Biochemist: The target is RraB, a bacterial inhibitor of ribonuclease E: MARDYEQFPDDENGDVLFRMMEHGDNLSKRREVNFSVVFPTDEAALEFAVHLLKNGQKVSLSPNEVTAHPNMIPSHENITGYENLLATDAAKWDGRNDGWGSFQQD

The starting binder is a nanobody: EVQLVESGGGVVQPGGSLRLSCVASRITYSFFRMAWYRQTPGNQRDWLATISARGSTRYADSVKGRFTVSRDNAKNTVYLQMNSLRPEDTALYYCRDKLLDYWGQGTLVTVSS

A model of the two together, with the target as the first chain:
Amino acid sequence: MARDYEQFPDDENGDVLFRMMEHGDNLSKRREVNFSVVFPTDEAALEFAVHLLKNGQKVSLSPNEVTAHPNMIPSHENITGYENLLATDAAKWDGRNDGWGSFQQD
Amino acid sequence: EVQLVESGGGVVQPGGSLRLSCVASRITYSFFRMAWYRQTPGNQRDWLATISARGSTRYADSVKGRFTVSRDNAKNTVYLQMNSLRPEDTALYYCRDKLLDYWGQGTLVTVSS
């Protein structure tokens, strides 16, 4: 099957999304997508978690790590846009994205 | 159904090697990030190794230099290469997805003469 590079751009997220579709994931369905951001200290992670909560985001906190749980259609634009938002906001606490994942939808 | 499935356990002699696999189905990661744990009867699960989404690895002192974690993102698989095995490495080995807080069922490793 030929890859639609408009839906699945030639980058890391495009590769992942194409693989999700190849494995039977129904990418038109909304689901919770989980994004990890890691920090140099527990204190930085806590401050970032509070920042996200103040902006209405659903979050989980663990040592040195915040996970955001937005509900979205996992288009390349939505995934990449949210990753970029997290990276930008986390920069003041020296945070870095550490991947995303979701449960497959039928 | 969502599953994390460990495999590759077995019986080996001291000094031997095994390669464990952890395969995810119906769950996807942008980069496959996992941690390995092991458990003996009556004890808590002990952390052994972690691979992050960026590919950095960390190891418990008890296994550093003997165990290596690696991954194959295209196959949704993480590996634990175990070398120079000792009788005290006998345990049930688990992979864990901390991002979605999910555990596999475990694979048994027995190290004995």
């Amino acid at each position: 099957m030929a890859r639609d590079y408009e839906q699945f751009p030639d980058d890391e997220n495009g590769d992942v999304l194409f693989r999700m579709m190849e494995h039977g994931d129904n990418l038109s369905k909304r689901r919770e997508v989980n994004f990890s951001v890691v920090f140099p200290t527990d204190e930085a992670a806590l401050e970032f978690a509070v920042h996200l909560l103040k902006n209405g985001q659903k979050v989980s906190l663990s040592p040195n790590e915040v996970t955001a749980h937005p509900n979205m259609i996992p288009s390349h634009e939505n995934i990449t846009g949210y990753e970029n938002l997290l990276a930008t906001d986390a920069a003041k606490w020296d945070g870095r994205n550490d991947g995303w994942g979701s449960f497959q939808q039928d | 159904e969502v599953q994390l499935v460990e495999s590759g356990g077995g019986v080996v002699q001291p000094g031997g090697s095994l390669r464990l696999s952890c395969v995810a189905s119906r769950i996807t990661y942008s980069f496959f990030r996992m941690a390995w744990y092991r458990q003996t009867p009556g004890n808590q699960r002990d952390w052994l190794a972690t691979i992050s989404a960026r590919g950095s690895t960390r190891y418990a002192d008890s296994v550093k230099g003997r165990f290596t974690v690696s991954r194959d993102n295209a196959k949704n698989t993480v590996y634990l290469q175990m070398n120079s095995l000792r009788p005290e490495d006998t345990a049930l080995y688990y992979c864990r997805d901390k991002l979605l807080d999910y555990w596999g069922q475990g694979t048994l490793v027995t190290v004995s003469s």

Where does it sit?

Structural biologist: Across the target's helical residues E12 to H23 and strand residues including N34, S36, E65 and R96 to F103. The nanobody's CDR1 pairs backbones with target W100, S102 and Q104, CDR2 meets D98, and CDR3 lies against N34 and F103. Numbering is sequential along each chain, not an antibody scheme, and mutations are always in the binder. Every structure and outcome here is a model's prediction, unverified by measurement.

Biochemist: The starting design is our first incumbent. What does I27A do?

Structural biologist: It is expected to reduce affinity. I27, in CDR1, rests against target F103, and with alanine the model cannot place the binder reliably. A methyl group probably covers too little of that aromatic ring.

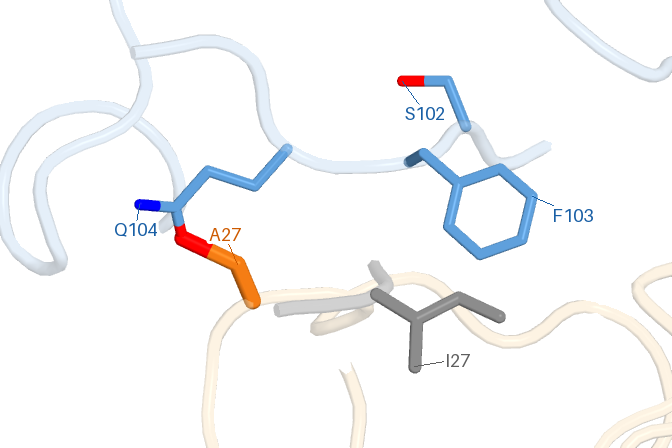
I27A near target S102, F103 and Q104, with the old side chain gray, the new one orange and target residues blue. Here and below, any dashes link polar atoms that lie close in one sampled model; the text follows the consensus of the predictions, so the two can differ.

Biochemist: And K98F, in CDR3?

Structural biologist: That scores far below the incumbent. The lysine only grazes target E65, yet phenylalanine leaves no dependable pose. Losing a positive charge near an acid may matter, but so faint a contact hardly explains the drop.

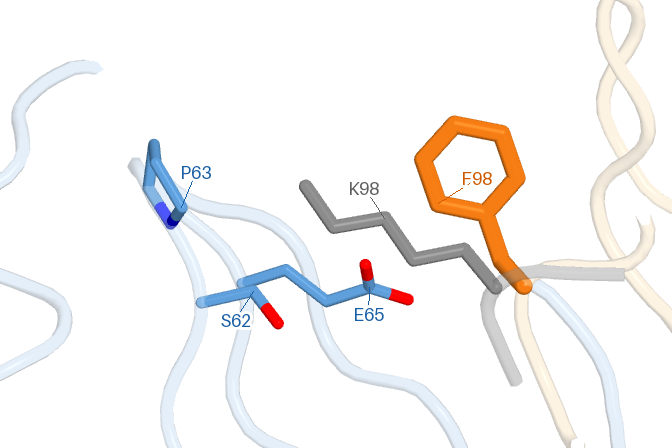
K98F beside target S62, P63 and E65.

Biochemist: What about T28H, in CDR1?

Structural biologist: It is expected to enhance affinity and becomes the incumbent. Histidine keeps threonine's contact with target M20 and its backbone hydrogen bond to S102, and also touches and hydrogen-bonds to Q104. A ring offering both surface and polar atoms seems to suit these mixed neighbours, although binder R33 loses its bond to target S36.

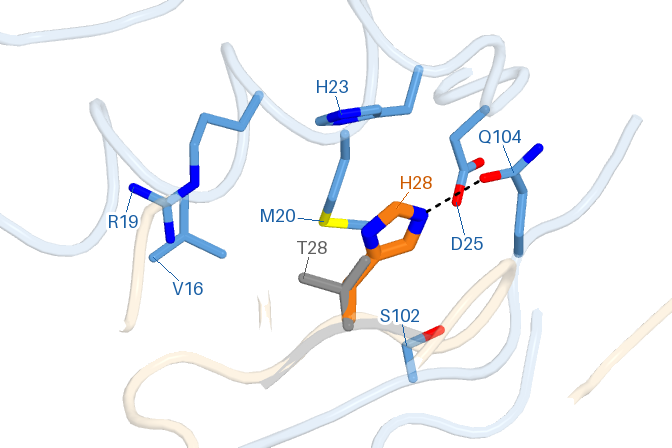
T28H among target M20, H23, S102 and Q104.

Biochemist: Next is F31W+R33M+L100I.

Structural biologist: By the model, it is much less likely to bind. Tryptophan meets target E12 as phenylalanine did, but methionine gives up R33's salt bridges to target E65 and D98. In CDR3, isoleucine keeps target F103 and loses N34, while binder L99 leaves target S36 and W100. I suspect the lost charge, though this trial cannot separate the three.

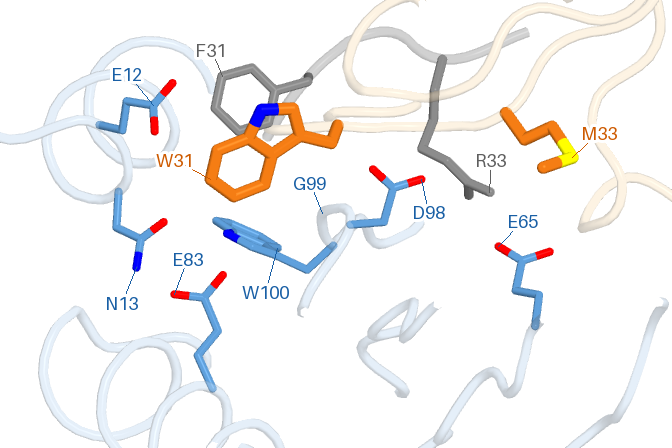
F31W+R33M with target E12, E65 and D98.

Biochemist: How does F31P+S52W+A53G fare?

Structural biologist: It scores above the incumbent and replaces it. Proline still touches target E12. In CDR2, serine barely reached target D98, whereas tryptophan spreads over V38, E65 and D98, and glycine exchanges alanine's packing on D98 for a backbone hydrogen bond. Binder S30 gains target N13 and V16 but loses one bond to W100, and R33 regains S36. Broader coverage may help, but the credit belongs to the set.

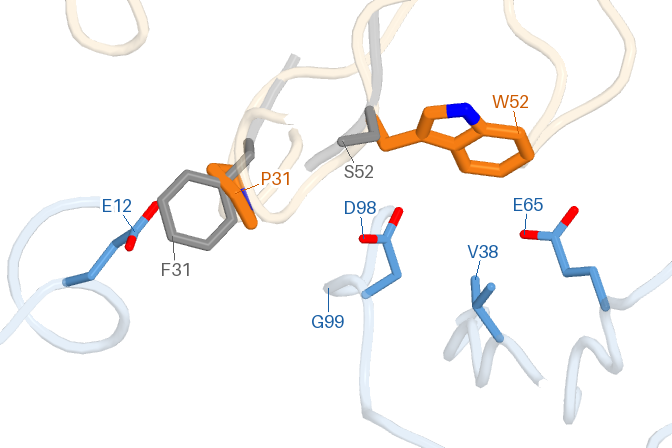
S52W+F31P near target E12, V38, E65 and D98.

Biochemist: What of Y29H+S30L+P31E, all in CDR1?

Structural biologist: Predicted affinity falls. Histidine settles against target G101, which tyrosine only brushed. Leucine keeps the backbone pairing with target W100 but cannot make serine's hydrogen bond to N13, and glutamate puts a negative charge beside target E12. Either could be costly.

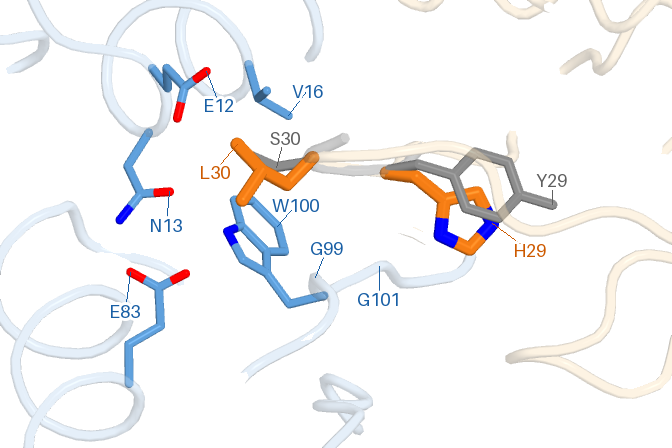
S30L+Y29H with target E12, N13, W100 and G101.

Biochemist: And I27G+H28S+R54S?

Structural biologist: The variant is far less likely to bind, by the model, and has no trustworthy pose. It removes the side chains that lay against target F103, M20 and Q104, and, in CDR2, R96 and D98. Even relieving the like-charge pairing of binder R54 with target R96 apparently cannot compensate.

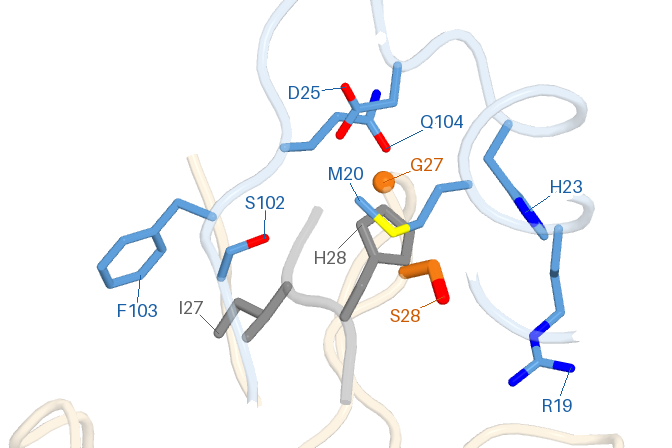
H28S+I27G laid onto the earlier design's pose, near target M20, F103 and Q104.

Biochemist: What does F32L do?

Structural biologist: It is expected to enhance affinity, so it joins the incumbent. Neither residue at this CDR1 position touches the target steadily, and binder W52 actually loses target V38 and E65. The contacts don't explain the gain; perhaps leucine supports the loop's shape better.

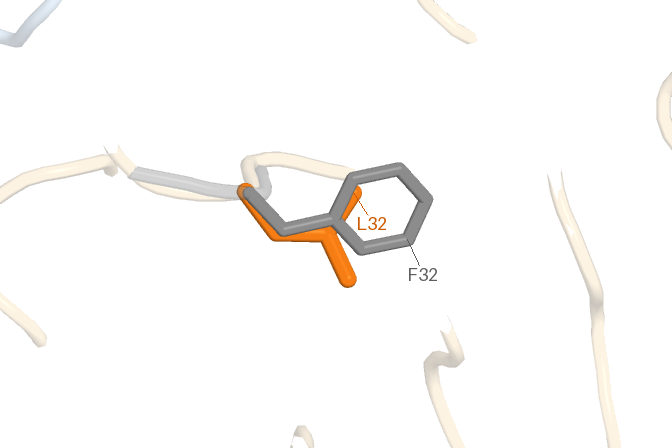
F32L, with no target residue close enough to draw.

Biochemist: Then R26Y+Y29V+L99F?

Structural biologist: It scores far below the incumbent, and its placement is uncertain. Tyrosine cannot replace R26's salt bridge to target D106, valine shrinks a lightly touching side chain, and phenylalanine adds bulk where L99 fitted against target N34, S36 and W100. The blame could lie with any of them.

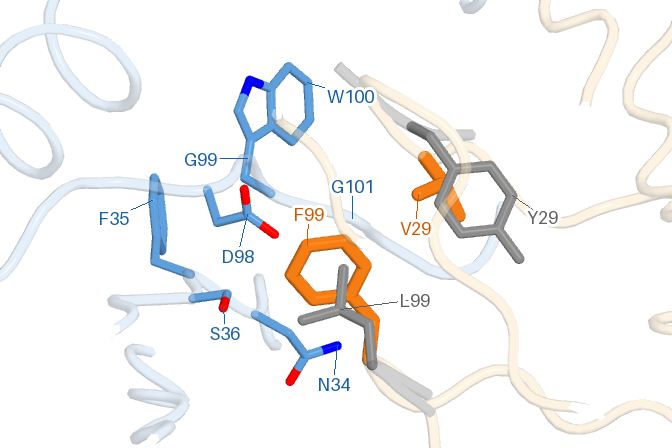
L99F+Y29V near target N34, S36, W100 and G101.

Biochemist: What about H28T+W52S+G53F?

Structural biologist: A large loss of affinity is expected. The binder adopts a different pose, with residues 52 and 53 leaving target D98: serine hydrogen-bonds to E12, and phenylalanine lies along the helix from E12 to R19. Threonine bonds to target Q104 but lacks histidine's contacts with M20 and S102. The new helix contacts seem a poor exchange for the strand.

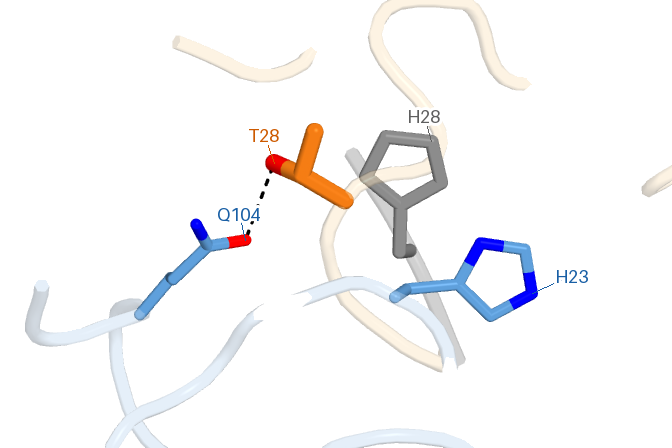
H28T near target H23 and Q104, with the old binder laid onto the new pose.

Biochemist: And L99I?

Structural biologist: It scores about level with the incumbent, which stays. Isoleucine keeps target N34 and S36 but loses W100, and binder L100 slips off target S102. Those two lost contacts appear dispensable here.

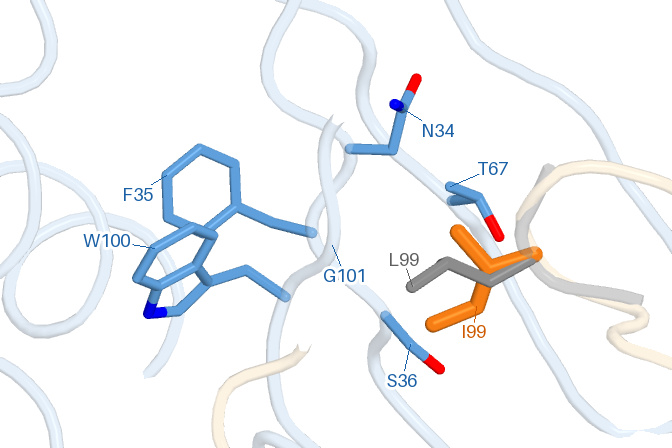
L99I beside target N34, S36 and W100.

Biochemist: How about G53N?

Structural biologist: The model makes binding much less likely. Asparagine presses against target D98 and G99 and forfeits glycine's backbone bond to D98. Binder R54 moves from target R96 to a salt bridge with E12, and binder Y102 leaves target F103. Despite the better charge pairing, the side chain probably crowds a place where the backbones need to be close.

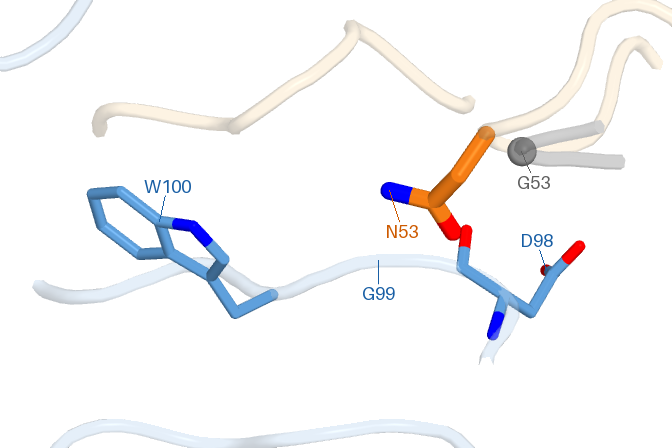
G53N against target D98, G99 and W100.

Biochemist: Next is I27L+Y29G+Y102H.

Structural biologist: This scores below the incumbent. Leucine still meets target F103, but histidine, in CDR3, only skims the ring that tyrosine lay against. Glycine, like Y29, makes only faint contacts, and binder P31 loses target E12. Thinner cover on F103 or a looser CDR1 could outweigh the new hydrogen bonds to target W100 and R19.

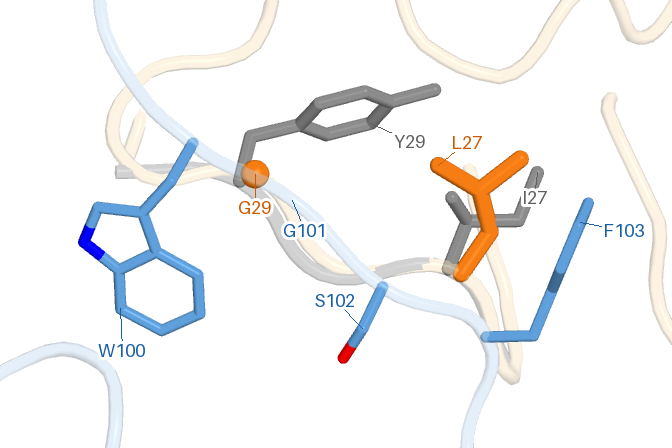
Y29G+I27L near target W100, G101 and F103.

Biochemist: And Y29V alone?

Structural biologist: It is expected to reduce affinity. Both residues merely brush target W100 and G101, but with valine, binder S30 loses its bond to target N13 and P31 leaves E12. Tyrosine may therefore help by positioning its neighbours.

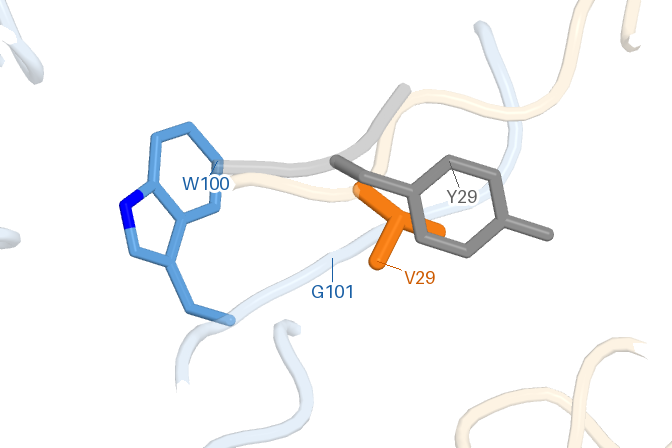
Y29V beside target W100 and G101.

Biochemist: What does W52S+G53A+L100F give?

Structural biologist: A design less likely to bind, by the model. Phenylalanine adds target G101 to leucine's contacts, and alanine keeps the backbone bond to target D98 while packing against it. However, serine scarcely reaches D98, and binder R54 loses its own bond there. A weaker CDR2 hold is plausible, though no mutation is isolated.

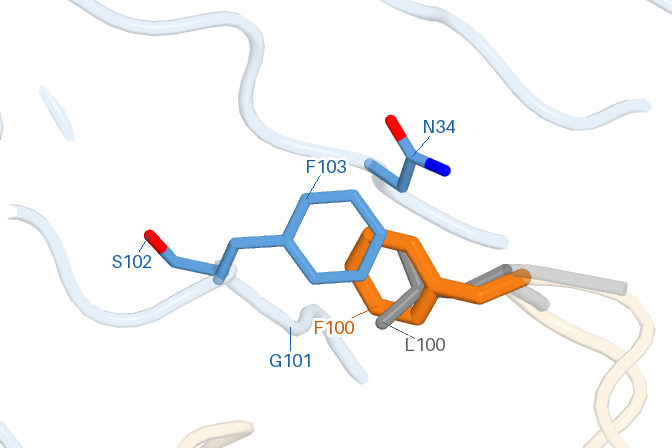
L100F among target N34, G101, S102 and F103.

Biochemist: And P31E by itself?

Structural biologist: It scores below the incumbent. Proline's contact with target E12 gives way to two carboxylates close together, and binder S30 loses target N13 and V16 while gaining a bond to W100. Repulsion is the likely cause, perhaps with the loss of proline's rigidity.

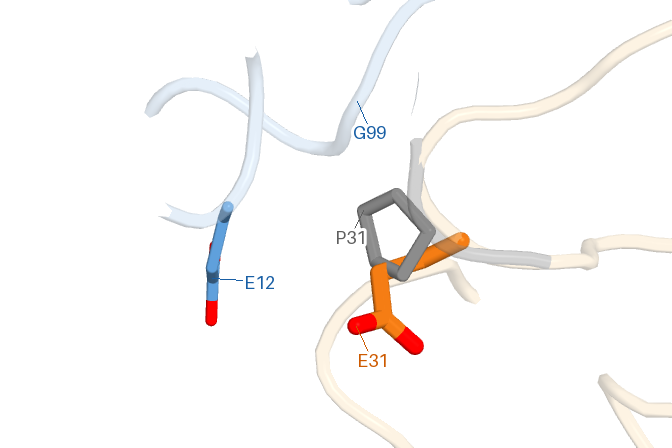
P31E near target E12 and G99.

Biochemist: What about S30H?

Structural biologist: It is expected to reduce affinity sharply. Histidine retains target V16 and W100, but hydrogen-bonds to E12 instead of N13. Binder P31 loses target E12, and binder L100 loses target S102. Leucine here also lacked the N13 bond, so a small polar side chain seems to fit best.

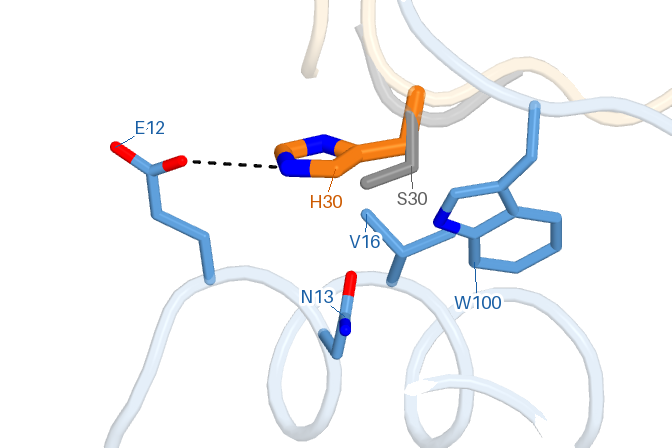
S30H among target E12, N13, V16 and W100.

Biochemist: Which design comes out best?

Structural biologist: The one carrying T28H+F31P+F32L+S52W+A53G, which scores far above the start and has a confidently predicted interface: EVQLVESGGGVVQPGGSLRLSCVASRIHYSPLRMAWYRQTPGNQRDWLATIWGRGSTRYADSVKGRFTVSRDNAKNTVYLQMNSLRPEDTALYYCRDKLLDYWGQGTLVTVSS

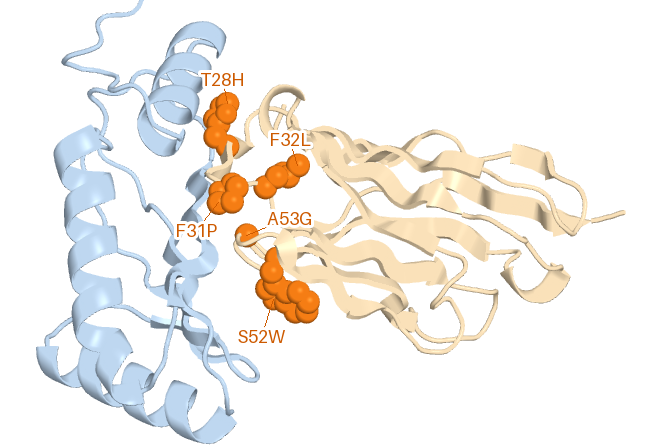
The final complex, with the target pale blue, the binder pale orange and side chains that differ from the start as orange spheres.

Biochemist: So what does this target want from a binder?

Structural biologist: The predictions favor a CDR1 backbone paired with target W100, S102 and Q104. Along that loop they favor a sizeable hydrophobe at 27 for target F103, histidine at 28 for M20 and Q104, and serine at 30 for N13. Y29, L32 and K98 are preferred despite little direct contact.

In CDR2 they favor a very small residue at 53, letting the backbone reach target D98, with tryptophan beside it. In CDR3, leucine or isoleucine at 99 suits target N34 and S36, while binder L100 and Y102 cover F103. Binder R26 pairs with target D106, and R33 with E65 and D98, though those arginines and the tryptophan were only changed alongside other mutations.

The predictions argue against an acid at 31 facing target E12, bulk at 30 or 53, an aromatic in place of K98, and stripping the cover from target F103.